Researcher: The target is a FixH family protein from Methylobacterium: MGTGVALASSFSRGSSDPYAFELVEREVKQGYGTTILVRLVDERTGKVVPDAVLFISRIDMSPHGMAAMTAPLELQADTMPGYYRFETDLSMEGAWALTLAAKIPGHPNPIQRRLVLQAVP

The starting nanobody, numbered sequentially, is: QVQLQESGGGLVQPGGSLRLSCAASGDTFSIYAMGWYRQAPGHQRELVAVKANERNSAYTESVKGRFTISRDNARKMVYLQMNSLKPEDTAVYYCNAEIVDFGDPDDPLPDYWGQGTQVTVSS

A model of the two together, with the target as the first chain:
Amino acid sequence: MGTGVALASSFSRGSSDPYAFELVEREVKQGYGTTILVRLVDERTGKVVPDAVLFISRIDMSPHGMAAMTAPLELQADTMPGYYRFETDLSMEGAWALTLAAKIPGHPNPIQRRLVLQAVP
Amino acid sequence: QVQLQESGGGLVQPGGSLRLSCAASGDTFSIYAMGWYRQAPGHQRELVAVKANERNSAYTESVKGRFTISRDNARKMVYLQMNSLKPEDTAVYYCNAEIVDFGDPDDPLPDYWGQGTQVTVSS
């Protein structure tokens, strides 16, 4: 399959699984060294999922049509299980899309989610 | 396009060991995470072990302490060392690779699967 082509039976189709990434704060400071904190939750129980392996993280300005405007994301090692702390450099105010994908032990498929956060002064 | 081929399955007695291998070929430079899933007859497929980097691995609870995933990026191989095997480990084991491709951010990320290798734990 080529670049950008969705595969049949993709895990993003039929999103009946109970897992969601949640932004702890939906507004973050525009600028260098900004922290983004995300948690992975089982929506059936409200509990964090402590042992998922995050394998994709990307942030870009695709909500403003500027998908090539990306920023570095550095996952920090000092987070609690089920929480993911990133340091980033958000050069522009506005909406940024955060794309995260993880494998969850015991679950049949990887999960992928897209979150939108706001960079504010 | 990535192709995955598993090997190393077989019949083994309880308490025994097997080492599964998965060879990746094709356009493999974008492989980000590799994992092993298993599916027993009548059961849903489940992730057994995943390895993204030296420190970023996880295991399903029932195999912790018995199974070890490792990867050799130079040879494009992933391995699953299975020790202290139990009858409940009987399943077809599938190698899986996730590929990073951000062409359209709304599209699902592509992933690839091997054909599977049977592991049977039985006296």

Modeller: All structures and binding effects here are computed predictions, not measurements.

Researcher: What does A58T do in the binder's CDR2?

Modeller: It is predicted to be damaging. A58 only grazes target D51, V53 and P105, and the mutant has no reliable pose. A branched side chain may not fit there.

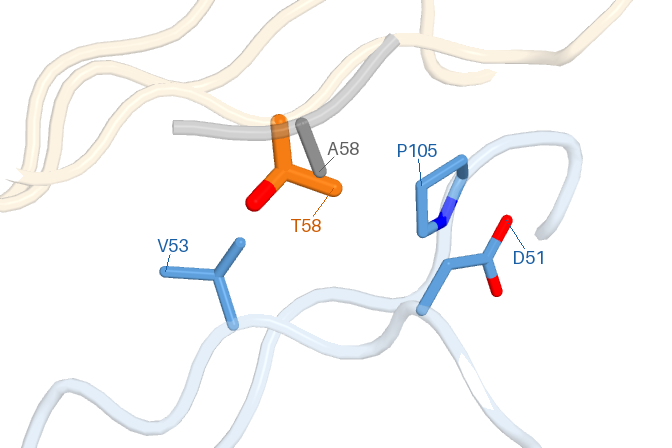
A58T overlaid on the earlier pose near target D51, V53 and P105, with the old side chain gray, the new orange and target residues blue. These views use one predicted model apiece and draw its polar contacts as dashes; the discussion ignores those that don't recur across predictions.

Researcher: And G103A/D107A in CDR3?

Modeller: The modelled interface improves, making this the running best. Binder position 103 has no steady contact either way, and 107 still just brushes target Q112, so contacts don't explain the gain.

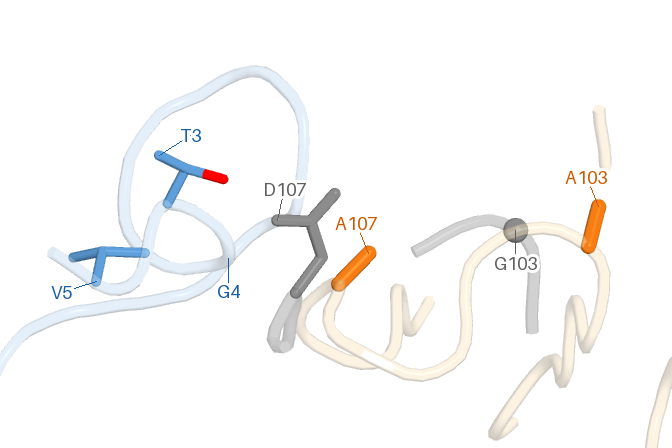
G103A/D107A with target T3, G4 and V5.

Researcher: What about Y59R/P110I, in CDR2 and CDR3?

Modeller: A predicted loss. Y59 lightly touches target D51 and P105, and binder P110 skims target S9. The mutant's placement is uncertain, and neither replacement can be singled out.

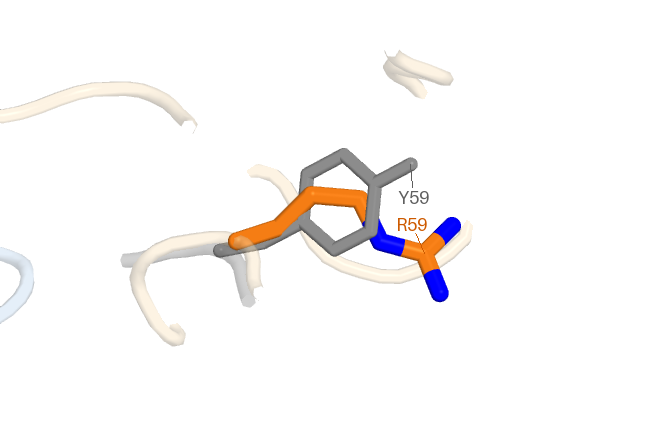
Y59R overlaid on the earlier pose, with no target residue close enough to draw.

Researcher: How does P105G/P108L fare in CDR3?

Modeller: The modelled interface deteriorates sharply. Binder P105 rests against target R58, and binder P108 grazes target Q112. No dependable pose remains, perhaps because the prolines shape the loop in this background.

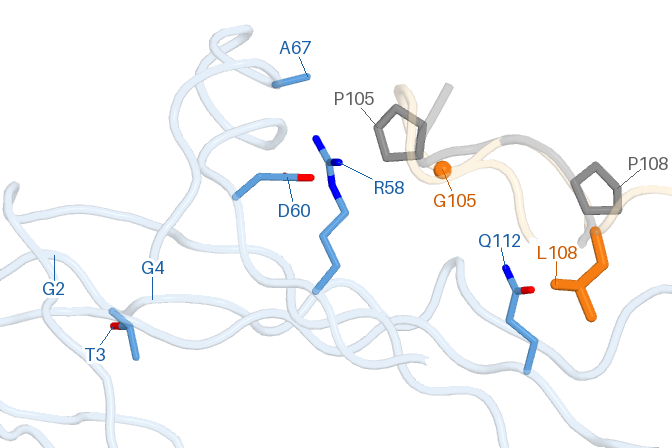
P105G/P108L with target residues including R58, A67 and Q112.

Researcher: What happens with A52L/R55Y/Y59F/L109E?

Modeller: A large predicted loss, with no convincing pose. In CDR2, A52 and Y59 touch the target lightly and R55 has no steady contact. CDR3's L109 packs against target F55 and Q112, where a charge may be unwelcome, though the replacements aren't separated.

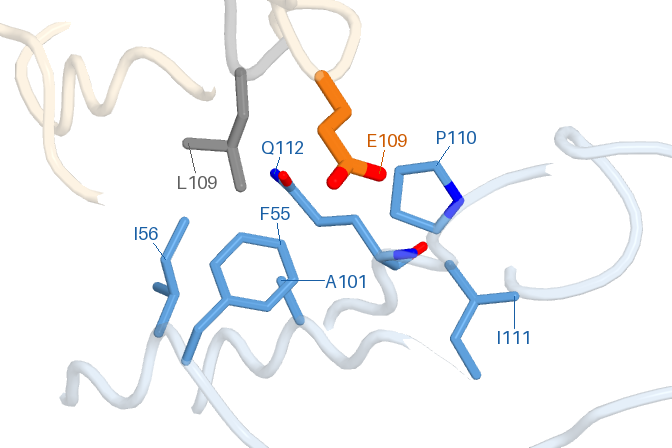
L109E with target F55, A101, P110 and Q112.

Researcher: And A52T alone?

Modeller: It is predicted to be advantageous and joins the running best. Alanine barely reaches target V53 and F55, whereas threonine packs against F55, plausibly filling a small gap beside the ring. Framework Y37 also gains a hydrogen bond to target K103.

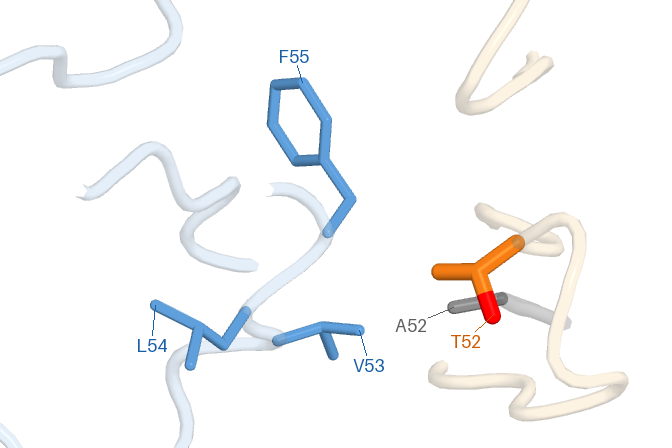
A52T with target V53, L54 and F55.

Researcher: What about T52W/F102W?

Modeller: The pair is predicted to be severely damaging. T52 sits against target F55, and CDR3's F102 against target I56 and R58. The mutant has no trustworthy pose, and either tryptophan could be too bulky.

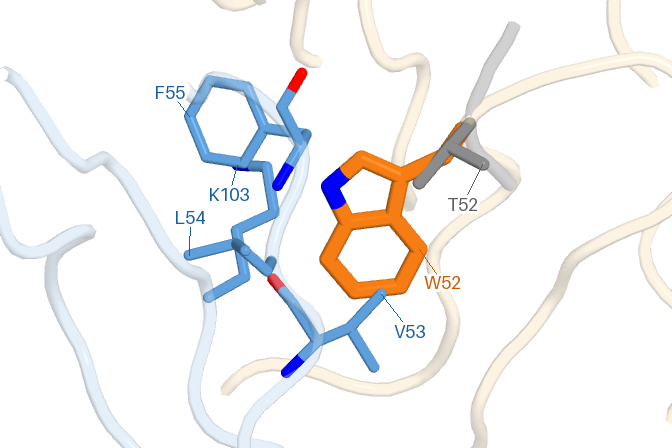
T52W overlaid on the earlier pose near target V53, L54, F55 and K103.

Researcher: How about N56R/A103S?

Modeller: A predicted gain, and both are carried forward. In CDR2, N56 has no steady contact, but the longer arginine hydrogen-bonds to the backbone of target L54. Binder position 103 still has no lasting partner, so the new bond is the likelier cause, though unproven.

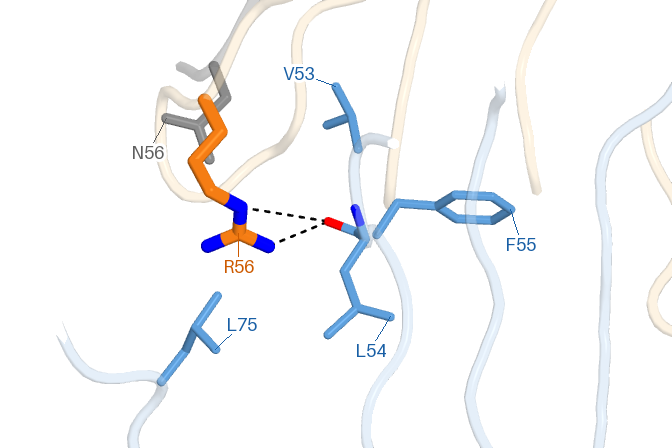
N56R with target V53, L54, F55 and L75.

Researcher: What does E98T do in CDR3?

Modeller: The modelled interface deteriorates. E98 packs against target F55 and K103 and forms a salt bridge with the lysine. Threonine keeps the F55 contact but offers K103 only a hydrogen bond, apparently a poor trade in this background.

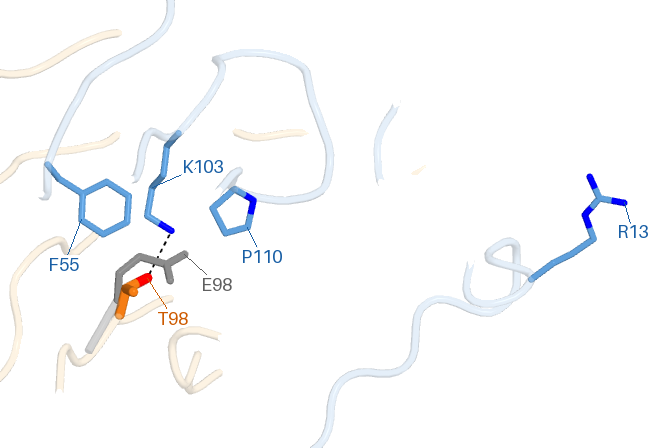
E98T with target R13, F55, K103 and P110.

Researcher: And T52M/V100F?

Modeller: A heavy predicted loss, leaving no reliable pose. T52 lies against target F55 and CDR3's V100 against target I56. Both replacements enlarge side chains already in contact, which suggests crowding.

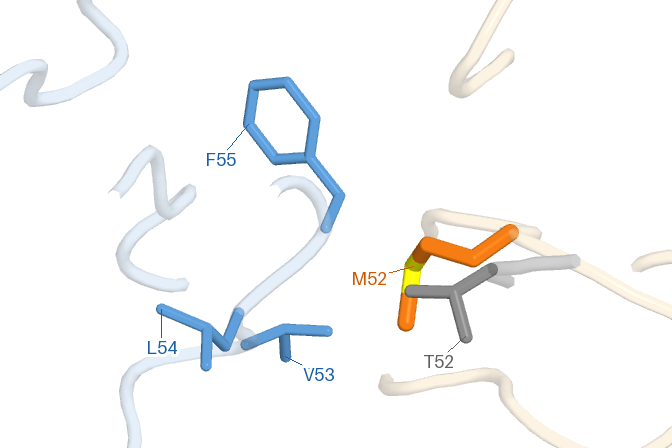
T52M with target V53, L54 and F55.

Researcher: What about E98T/P110I together?

Modeller: The modelled interface improves, giving a new running best. T98 trades the salt bridge for a hydrogen bond but packs against both target F55 and K103, while I110 meets target S10, where proline had no steady contact.

Binder Y32 gains packing with target F55, and L109 with target A101 and P110. Binder Y37 and V50 lose target K103, and L109 loses its backbone bond to target Q112. Since E98T alone is a loss, P110I appears to turn the result in this setting.

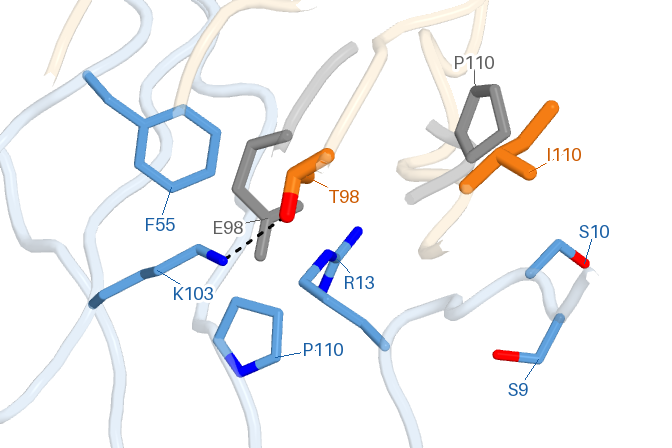
E98T/P110I with target S9, S10, F55 and K103.

Researcher: How does Y32W/R56T/D106T/D111S fare?

Modeller: It is predicted to be very damaging, with no credible pose. CDR1's Y32 packs against target F55 and I56, R56 bonds to target L54, and D106 grazes target Q112. CDR3's D111 pairs backbones with target S9, touches F11 and forms a salt bridge with K103. Serine lacks that charge, one of several possible causes.

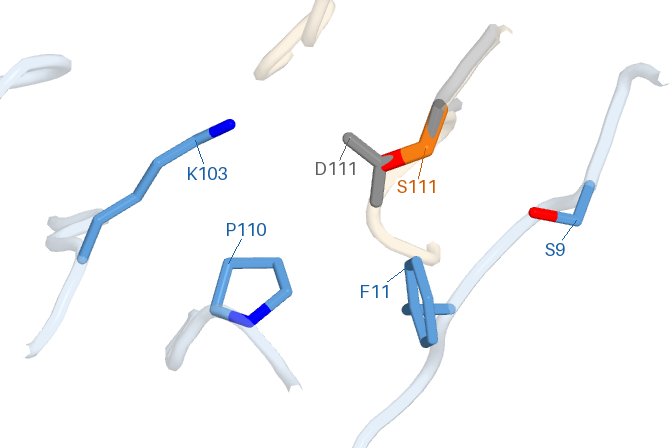
D111S overlaid on the earlier pose near target S9, F11, K103 and P110.

Researcher: And Y32F/R56I/L109Q/I110R?

Modeller: The modelled interface deteriorates badly, and the pose becomes uncertain. Y32 loses its hydroxyl, and isoleucine cannot supply R56's side-chain hydrogen bond. Polar residues replace I110, beside target S10, and L109, which pairs backbones with target F11 and packs against F55, A101, P110 and Q112. That largely nonpolar patch probably prefers leucine.

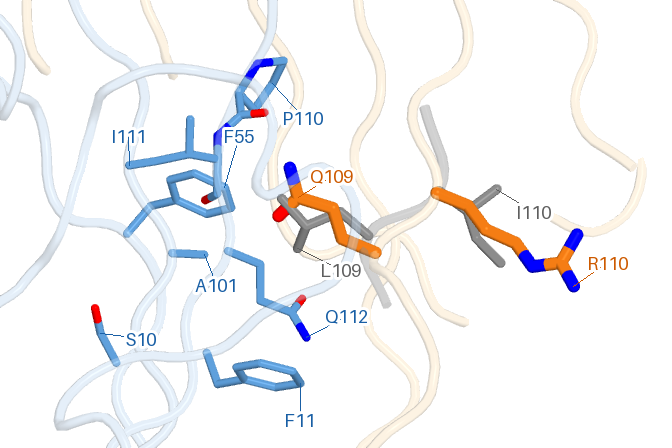
L109Q/I110R with target S10, F11, F55, A101, P110 and Q112.

Researcher: What happens with V50G/F102Y?

Modeller: A large predicted loss. In CDR2, glycine barely reaches target V53, which valine packs against. Y102 exchanges packing on target I56 and R58 for a backbone hydrogen bond to R58.

The pose shifts, separating binder Y32 from target F55 and breaking D111's pairing with target S9. New contacts, including a salt bridge from binder K64 to target D51, don't seem to compensate.

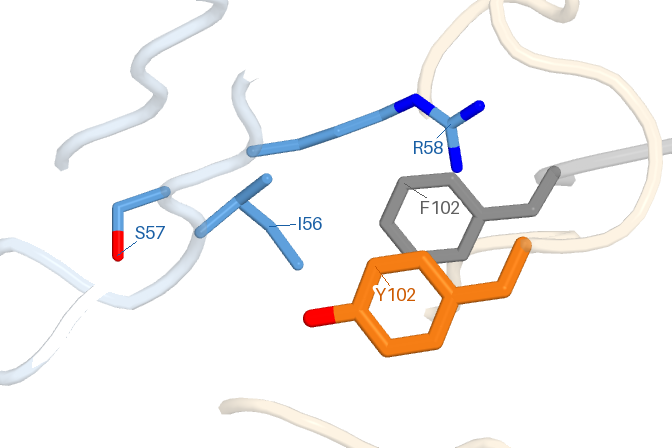
F102Y with target I56, S57 and R58, the old binder overlaid on the new pose.

Researcher: What about Y32R/L109D?

Modeller: It is predicted to be highly damaging. R32 keeps target I56 but loses F55. D109 gives up leucine's nonpolar patch and backbone pairing for a salt bridge with target R13. Although framework R45 gains hydrogen bonds, the lost packing probably matters more.

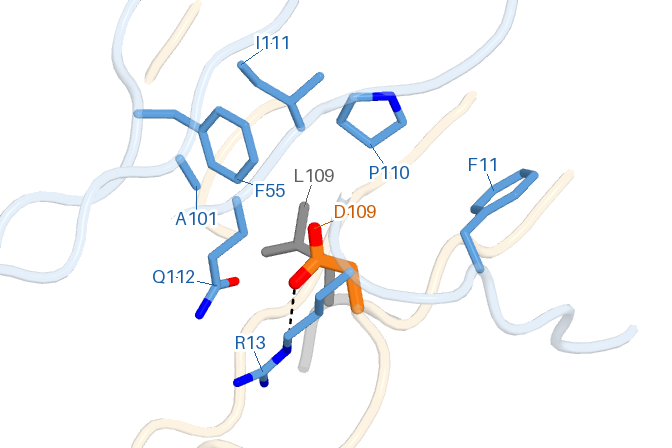
L109D with target F11, R13, F55, A101, P110 and Q112.

Researcher: And R56N/T98E/S103G/I110P?

Modeller: The modelled interface deteriorates markedly. Restoring these starting residues recovers E98's salt bridge to target K103 but removes the contacts with target L54 and S10, while binder position 103 stays unengaged. Binder A33 and T52 also lose target F55, and Y32 loses target I56, which may outweigh the charge pair.

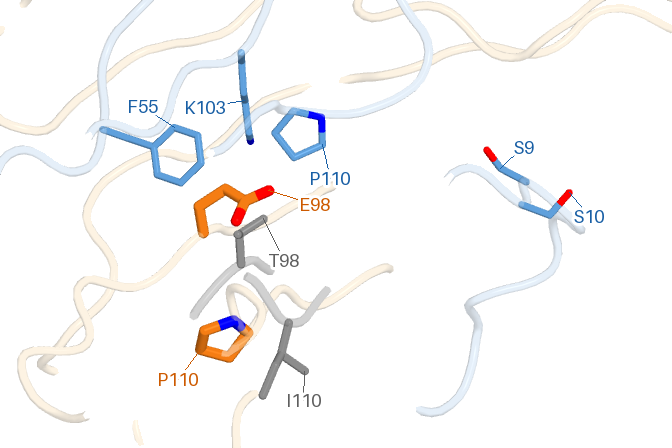
T98E/I110P with target S9, S10, F55 and K103.

Researcher: How does S57T/I99T/P105G/P108L fare?

Modeller: A predicted gain, and it becomes the running best. The new residues make only glancing contacts: T57 with target V53, T99 with F55 and I56, G105 with A67, and L108 with Q112. Of the old ones, only binder P105 even brushes the target, at R114.

The pose shifts: binder F102 gains target T99 and L109 regains its backbone bond to target Q112, while Y32 and A58 lose packing. The same proline replacements were damaging earlier, so their effect seems to depend on the surrounding sequence.

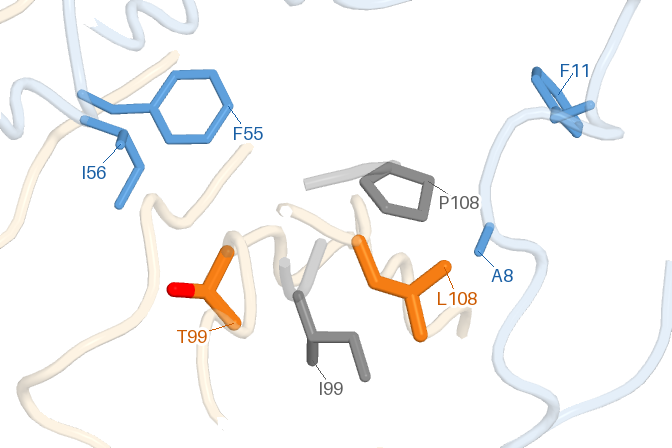
I99T/P108L with target A8, F11, F55 and I56.

Researcher: What about N96Y/G105T in CDR3?

Modeller: A steep predicted loss, without a dependable pose. N96 hydrogen-bonds to target K103, and G105 skims target A67. Tyrosine may crowd the lysine, or threonine may restrict the loop.

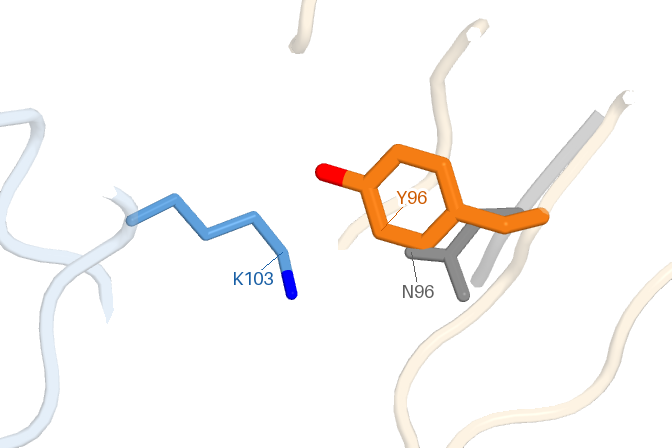
N96Y with target K103.

Researcher: Which design is best overall?

Modeller: The one completed by S57T/I99T/P105G/P108L, which also carries A52T/N56R/E98T/G103S/D107A/P110I. It is predicted to be far better than the start, with a confidently modelled interface.

Its sequence is: QVQLQESGGGLVQPGGSLRLSCAASGDTFSIYAMGWYRQAPGHQRELVAVKTNERRTAYTESVKGRFTISRDNARKMVYLQMNSLKPEDTAVYYCNATTVDFSDGDALLIDYWGQGTQVTVSS

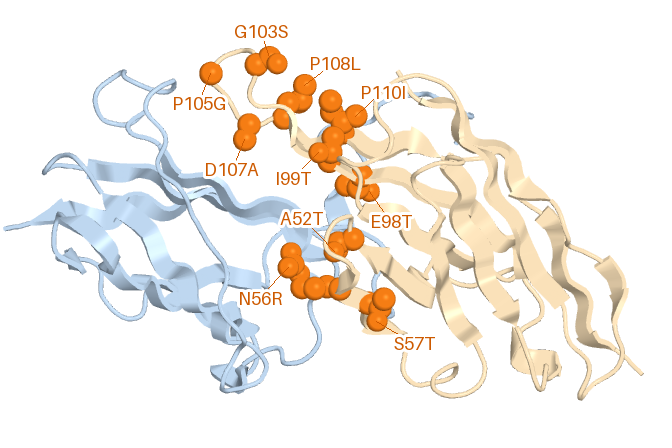
The final complex, with the target pale blue, the binder pale orange and side chains that differ from the start as orange spheres.

Researcher: What does this target want from a binder?

Modeller: The predictions favor compact side chains around the target strand from V53 to R58. Binder A33, T52 and T98 meet F55, V50 meets V53, and V100 and F102 cover I56, with F102 also reaching R58. Binder R56 adds a long donor for the target's L54 backbone.

Target K103 suits small polar partners at binder 96 and 98, although threonine at 98 helps only alongside P110I. Binder 109 favors leucine, packing against target P110 and Q112, and both it and A107 make backbone bonds to Q112. The target loop from P105 to P108 rests on binder Y37, Q44, E46, L47, A58 and T60, with L47 pairing backbones.

The predictions argue against threonine at binder 58 and, from combined replacements only, against bulk at 52, 96 and 100, polar or charged residues at 109, and trading nonpolar packing for isolated polar bonds.